# Fitting a nanobody to a helix and sheet of TsaE

The surface this nanobody covers consists of a helix, the loop that follows it and several neighbouring strands. It belongs to TsaE, a tRNA threonylcarbamoyladenosine biosynthesis protein from an unclassified Candidatus Rokubacteria organism.

Target sequence: MVATAVEIVSPSAESTEAAGERLGATLGPGAVVALTGELGAGKTCFVQGLVRGLGATVRATSPTFVLVNQYSGRVPIHHVDAYRTDSMTELLDLGLLEMVGGEGVTVIEWADKLTPLLPPDAVHVHIAGVGDEPRTITIRS

Starting nanobody: QLQLVESGGGLVQAGGSMRLSCAASRNLTLMIVGWHRQAPGKQRELVAKITNYWSDYADSVKGRFTISRDNTKNTVYLQMNSLKVEDTAVYYCAADDPLLDQVYWGQGTQVTVSS

In silico complex, binder last:
């Protein structure tokens, strides 16, 4: 199967959040979003949009130290951070496989460290750029 | 560029069934794909829409029509059962790409339901 790739140039945090919201509006039960990018690229900003696009009313926050935040939209939303190299064991103990295989939406920051656990139909989002530069957001599914 | 080609329309007796197909020139995975219809003298109306994750229907067709997709063929289907004369219309496939803010339309296929 040939994956579809979409590239969006985002000049601002607001535009990055809007891109997330537009993706979120298309998602539903069982979706997995694998998000990558450098520190400061705007991954959490994209997730704020994504969570709103899924119908949540609370604002997403970074789960770097708590590993998983949960929100409620049209379905349960699991916001996961895999930044730490030893976090896979902790994430498995917290039910990562049940999240990924379940009826909610799982969005994973720093997902390149969890590649073997990602389903083949995961939506891959990469954000390139830092600082005051425009971001390039690549969405592959 | 995305091309959509509808097929499967024609003449059918009331109470009958028909399946429409919308073949896309490329992958539809991140798009909202829908069937719309336009009866003579009426405005075009949404019939059903589908994403990779959910589907939705107009009240007038719930329980009679089923939208589905086959990603391996880049094709979306509309199974129409228990057809009524008022279902007679030109049926159009549309694909909405919200990431690029673009909508693509097919040329339409005629469905005629005779009593």
């Amino acid at each position: 199967m040939v994956a579809t790739a979409v590239e969006i140039v985002s000049p601002s945090a607001e535009s990055t959040e809007a891109a997330g919201e537009r993706l979120g509006a298309t998602l539903g039960p069982g979706a997995v979003v694998a998000l990558t990018g450098e520190l400061g690229a705007g991954k959490t900003c994209f997730v704020q949009g994504l969570v709103r696009g899924l119908g949540a009313t609370v604002r997403a926050t970074s789960p770097t130290f708590v590993l998983v935040n949960q929100y409620s939209g049209r379905v349960p939303i699991h916001h996961v951070d895999a930044y730490r190299t030893d976090s896979m064991t902790e994430l498995l103990d917290l039910g990562l496989l049940e999240m990924v295989g379940g009826e909610g939406v799982t969005v994973i920051e720093w997902a390149d460290k969890l590649t073997p656990l990602l389903p083949p139909d995961a939506v891959h989002v990469h954000i390139a750029g830092v600082g005051d530069e425009p971001r390039t957001i690549t969405i592959r599914s | 560029q995305l091309q959509l080609v509808e097929s499967g329309g024609g003449l059918v007796q009331a109470g009958g069934s028909m399946r429409l197909s919308c073949a896309a020139s490329r992958n539809l995975t991140l798009m909202i794909v829908g069937w719309h219809r336009q009866a003579p003298g009426k405005q075009r109306e949404l019939v059903a829409k589908i994403t990779n994750y959910w589907s939705d229907y107009a009240d007038s067709v719930k329980g009679r029509f089923t939208i589905s997709r086959d990603n391996t063929k880049n094709t979306v289907y509309l199974q129409m059962n228990s057809l009524k004369v008022e279902d007679t219309a030109v049926y159009y496939c549309a694909a909405d790409d919200p990431l690029l803010d673009q909508v693509y339309w097919g040329q339409g296929t005629q469905v005629t339901v005779s009593s």

Residues are numbered sequentially along each chain, not by an antibody scheme. All structures and outcomes here come from computation rather than laboratory measurement. Each trial mutates the incumbent, the best design so far, and is compared with it.

## The helix and the target's C-terminus

Problem 1. Binder T51 hydrogen-bonds to the backbone of target T26. Binder P98 rests on T26 and bonds through its own backbone to target R22. What do T51A and P98V do together?

Solution. The variant is predicted to bind far more weakly, with no reliable placement on the target. Losing a hydroxyl or proline's rigidity could each be responsible.

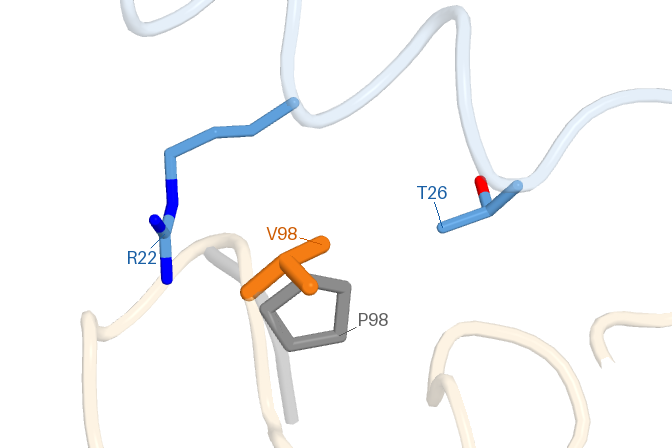
P98V beside target R22 and T26, with the old side chain gray, the new one orange and target residues blue. These views use one predicted model apiece and draw its polar contacts as dashes; some don't hold up in repeat predictions, and the text doesn't count them.

Problem 2. Binder T29 in CDR1 grazes S141, the last residue of the target sequence. How does T29N compare?

Solution. It scores above the start and becomes the incumbent. N29 also only grazes S141, while binder L30 gains contact with target L23 and binder N27 stops packing against target T4. These shifts do not clearly explain the gain.

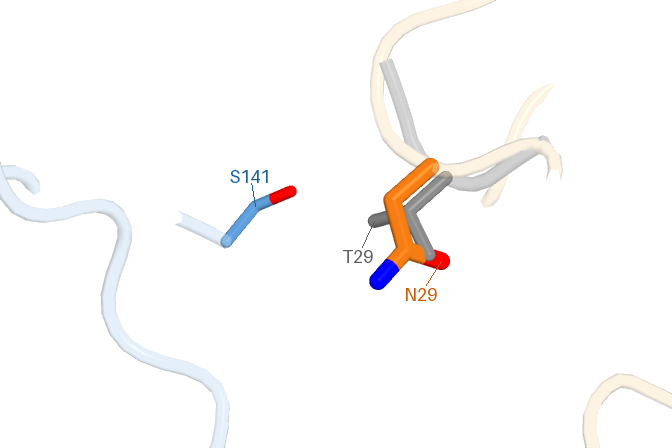
T29N beside target S141.

Problem 3. Binder L99 in CDR3 sits between helix and sheet, against target V6, R22, L23 and I139. What follows from L99Y?

Solution. The mutation is predicted to impair binding. Tyrosine keeps those neighbours, reaches target I8 and hydrogen-bonds to the L23 backbone, but contacts shift at binder L30 and P98. The larger ring may displace the surrounding loops.

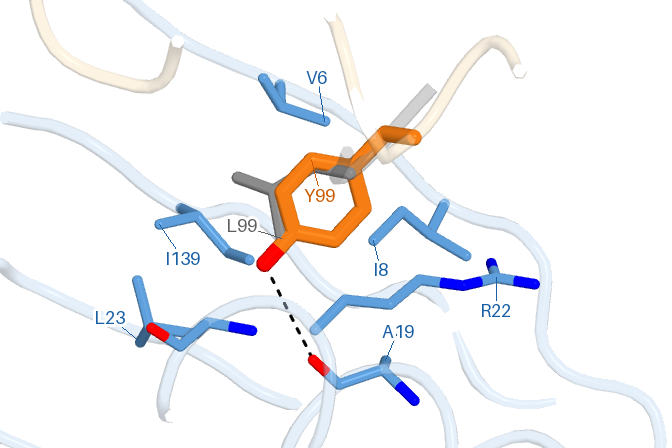
L99Y among target V6, I8, A19, R22, L23 and I139.

## The helix end and the adjoining loop

Problem 4. Binder Y53 in CDR2 lies against target loop residues L27, G28 and A31. What does Y53N do?

Solution. It scores far below the incumbent, and no dependable complex emerges. A small amide probably cannot cover the loop as the ring does.

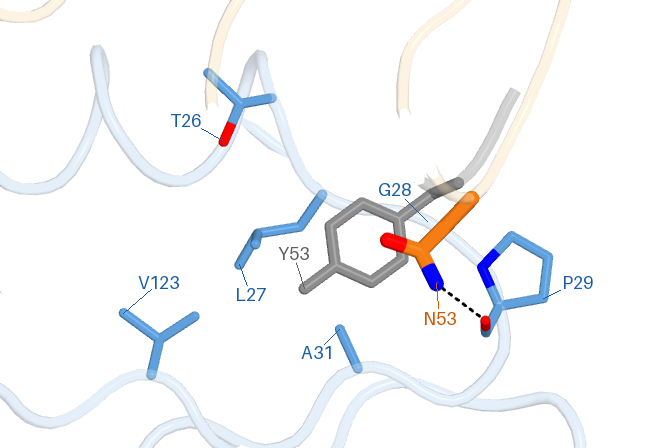
Y53N near target L27, G28 and A31.

Problem 5. Binder P98 touches target T26 and offers a backbone hydrogen bond to R22. How does P98Y fare?

Solution. This variant is expected to be a weaker binder. Tyrosine leans on target R22 and A25 but loses both the hydrogen bond and the T26 contact. Proline likely shapes CDR3 to fit the helix.

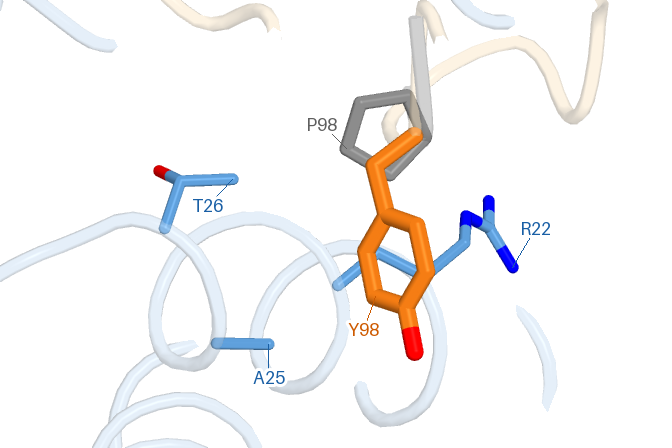
P98Y beside target R22, A25 and T26.

Problem 6. Binder Y53 covers target L27, G28 and A31, and binder L100 touches target V6. What happens with Y53H plus L100Y?

Solution. The pair is predicted to impair binding severely, leaving the nanobody's position uncertain. Histidine may be too small or polar for the loop, but its effect cannot be separated from that of L100Y.

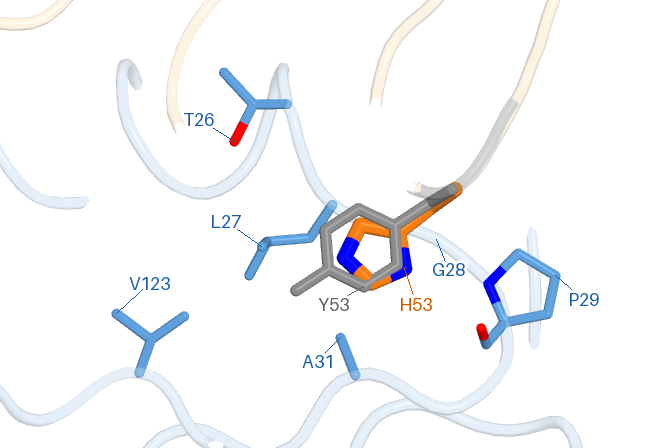
Y53H near target L27, G28 and A31.

Problem 7. Binder L30 nestles against target L23, V123 and S141. What is the effect of L30N?

Solution. The result is expected to be a much weaker binder, and its contacts cannot be assigned. Asparagine is close to leucine in size, so placing a polar amide on a largely nonpolar patch is the likely cost.

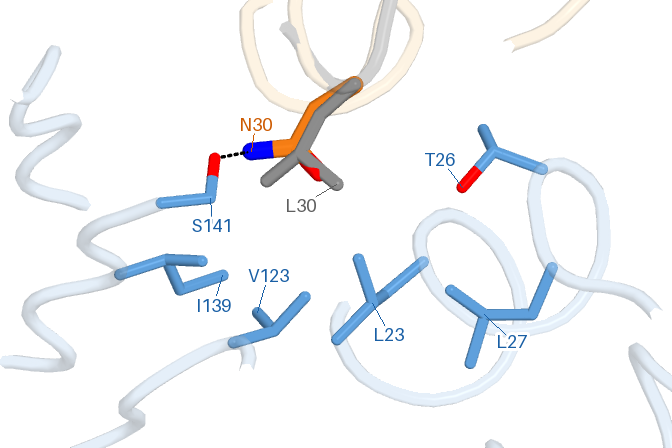
L30N near target L23, V123 and S141.

Problem 8. Binder Y53 presents an aromatic ring to target L27, G28 and A31. What does Y53V, with its short branched side chain, do?

Solution. It scores far below the incumbent and yields no trustworthy arrangement. Nonpolar character alone seems insufficient here.

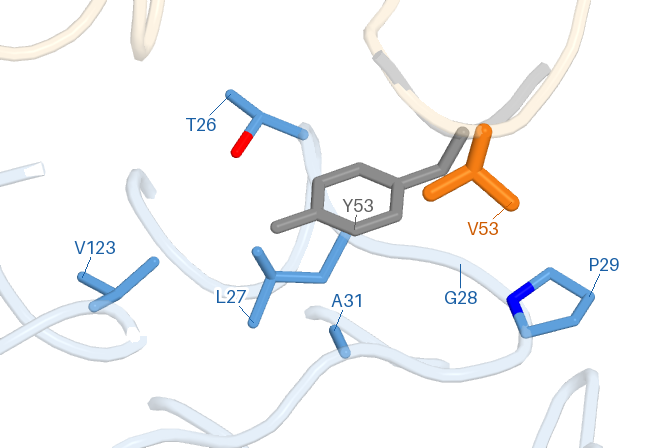
Y53V laid onto the earlier design's pose, near target L27, G28 and A31.

Problem 9. Leucine reaches farther than valine. How does binder Y53L fare against the same three target residues?

Solution. It too is predicted to bind far more weakly, without a settled placement. Together with asparagine and valine, this suggests that the loop favors a broad, flat ring, which can lie close over a glycine.

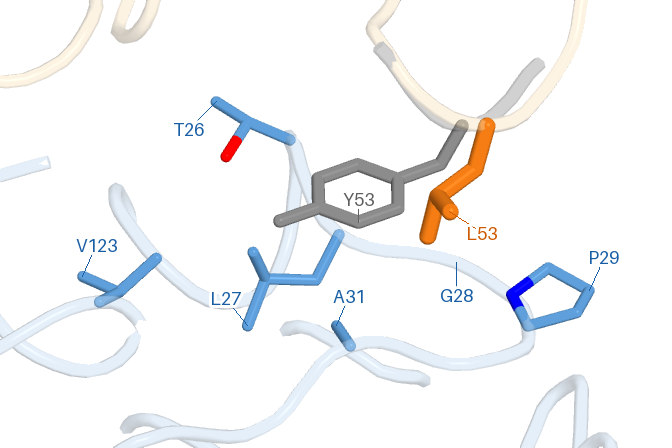
Y53L laid onto the earlier design's pose, near target L27, G28 and A31.

## The first strand and its groove

Problem 10. Binder D97 in CDR3 makes no lasting contact with the target. What does D97F change?

Solution. It is predicted to improve binding and joins T29N in the incumbent. F97 packs against target V6. Covering that nonpolar side chain plausibly outweighs losing the bond from binder P98 to target R22 and some packing by binder L30.

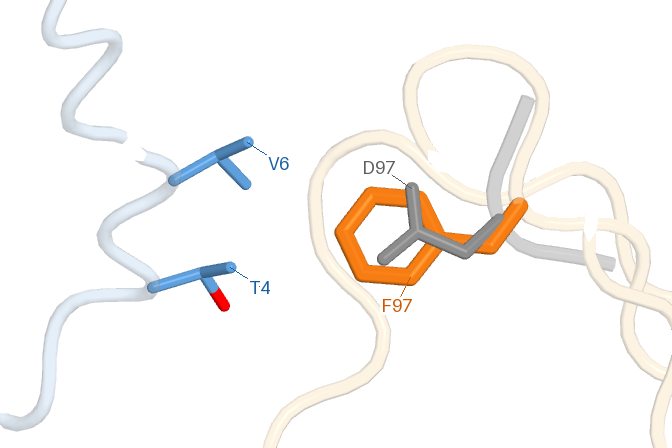
D97F beside target T4 and V6.

Problem 11. Binder L99 now contacts target I8, R22, L23 and I139. How does L99M compare?

Solution. It scores below the incumbent. Methionine keeps those contacts and adds target A19, while binder W54 loses its hydrogen bond to the target L27 backbone. Leucine's compact, branched shape may fit better than either a flexible chain or a large ring.

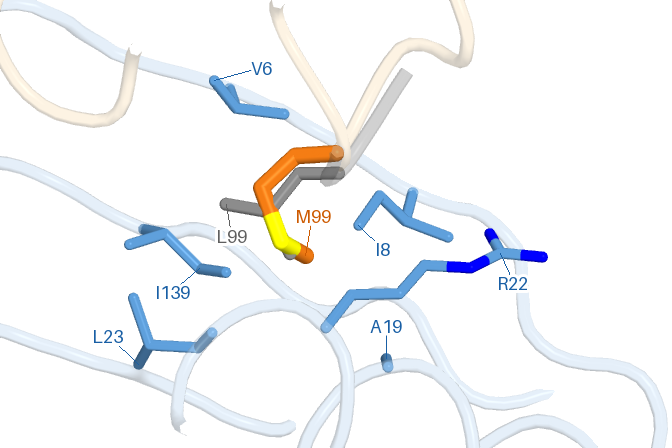
L99M among target V6, I8, A19, R22, L23 and I139.

Problem 12. Binder F97 rests on target V6. What follows from F97N?

Solution. The variant is predicted to bind more weakly. Asparagine only brushes V6, and binder N27 loses its bond to the target V2 backbone. Binder L99 regains contact with V6, apparently without making up for the ring.

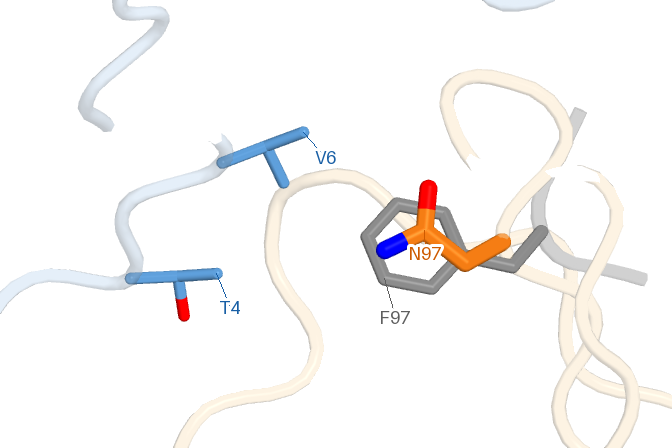
F97N beside target T4 and V6.

## The rim of the interface

Problem 13. Binder D101 and Q102 in CDR3 have no consistent target partners. What do D101E and Q102E do together?

Solution. The variant is predicted to bind more tightly, and both mutations enter the incumbent. E101 lies against target R22, while E102 still lacks a partner. Binder P98 recovers its bond to R22, and binder L30 its contact with target V123. The longer reach of E101 may help, but neither mutation is tested alone.

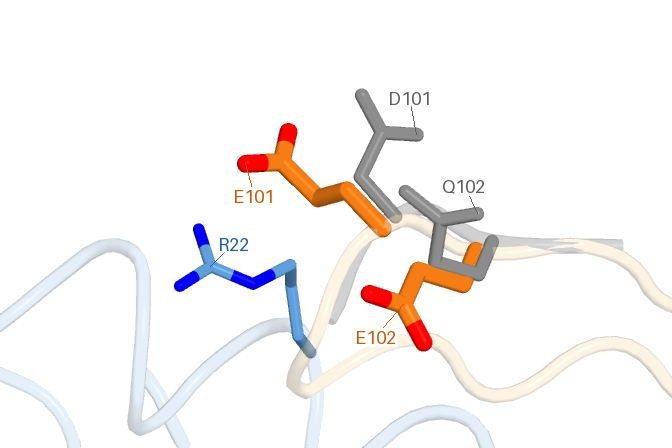
D101E and Q102E with target R22.

Problem 14. Binder T51 bonds to the target T26 backbone, and binder F97 covers target V6. What happens with T51S plus F97D?

Solution. The pair scores below the incumbent. Serine preserves the hydrogen bond, but aspartate leaves V6. Binder N29 and W54 lose bonds to the target backbone, although binder E101 gains a salt bridge with target R22. Uncovering V6 is one plausible cause.

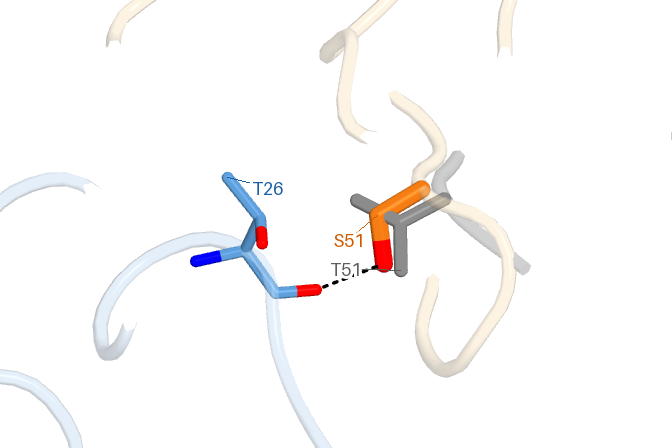
T51S beside target T26.

Problem 15. In the incumbent, binder N29 hydrogen-bonds to the backbone of target S141. What does N29G do?

Solution. It is predicted to impair binding. Glycine scarcely reaches S141, and binder N27 loses its bonds to target V2 and T4. Asparagine may help hold this stretch of CDR1 in place.

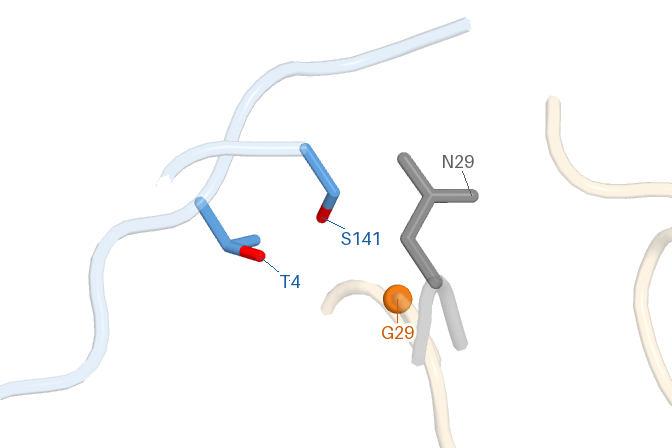
N29G near target T4 and S141.

Problem 16. Binder E101 lies along target R22. How does E101Y compare?

Solution. It scores about level with the incumbent, so E101 stays. Tyrosine both packs against R22 and hydrogen-bonds to it, and the backbone of binder L99 gains a bond to it too. A negative charge seems unnecessary here.

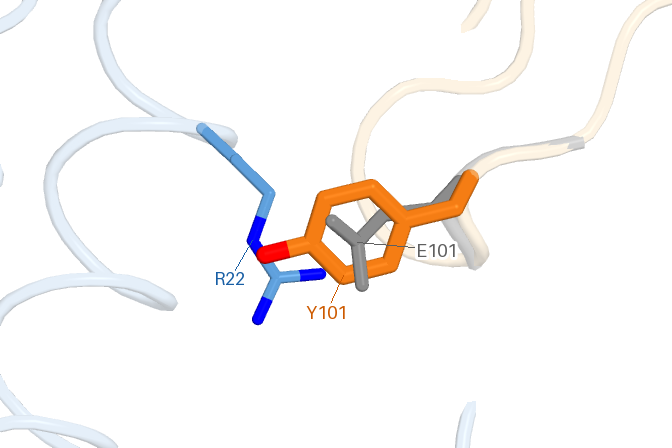
E101Y beside target R22.

Problem 17. Binder F97 sits against target V6. What does F97D do alone?

Solution. The variant is expected to be a weaker binder. Aspartate loses V6, despite gains elsewhere at binder L30, W54 and L99. F97D could thus account for the drop in trial 14, although the effect of T51S remains unknown.

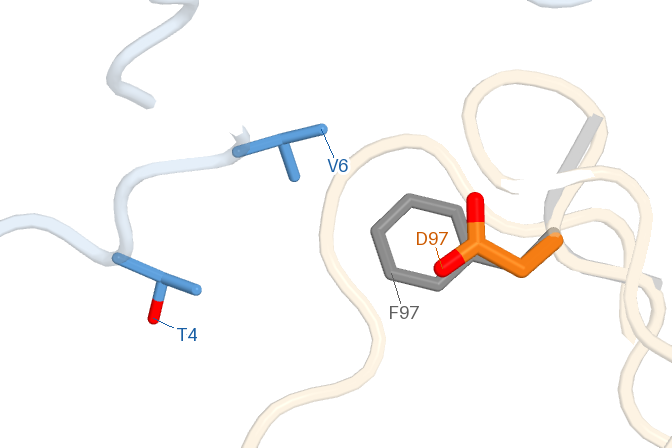
F97D beside target T4 and V6.

## The whole interface

The best design comes from trial 13 and carries T29N, D97F, D101E and Q102E. It scores far above the start, and its interface is modelled with confidence.

Final nanobody: QLQLVESGGGLVQAGGSMRLSCAASRNLNLMIVGWHRQAPGKQRELVAKITNYWSDYADSVKGRFTISRDNTKNTVYLQMNSLKVEDTAVYYCAADFPLLEEVYWGQGTQVTVSS

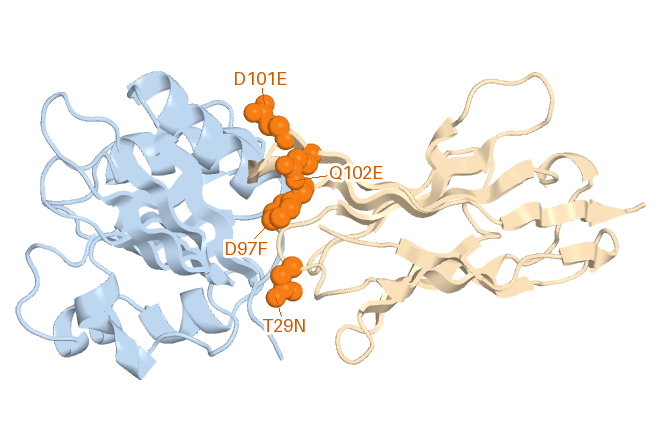
The final complex, with the target pale blue, the binder pale orange and side chains that differ from the start as orange spheres.

The predictions favor a closely fitted, largely nonpolar core. Binder Y53 lays a ring over the target's L27, G28 and A31, and binder L30 meets the patch around target V123. In CDR3, P98 sits against the helix, L99 fills the groove beside it, and F97 covers target V6.

Around that core, they favor polar side chains that reach the target backbone, as binder N29 does at S141 and, less certainly in its importance, binder T51 does at T26. Either glutamate or tyrosine at binder position 101 suits target R22.

They argue most strongly against nonaromatic replacements at binder position 53 and a polar amide at 30. They also disfavor small polar residues at 97, glycine at 29, tyrosine at 98, and tyrosine or methionine at 99, where extra contacts do not translate into tighter predicted binding.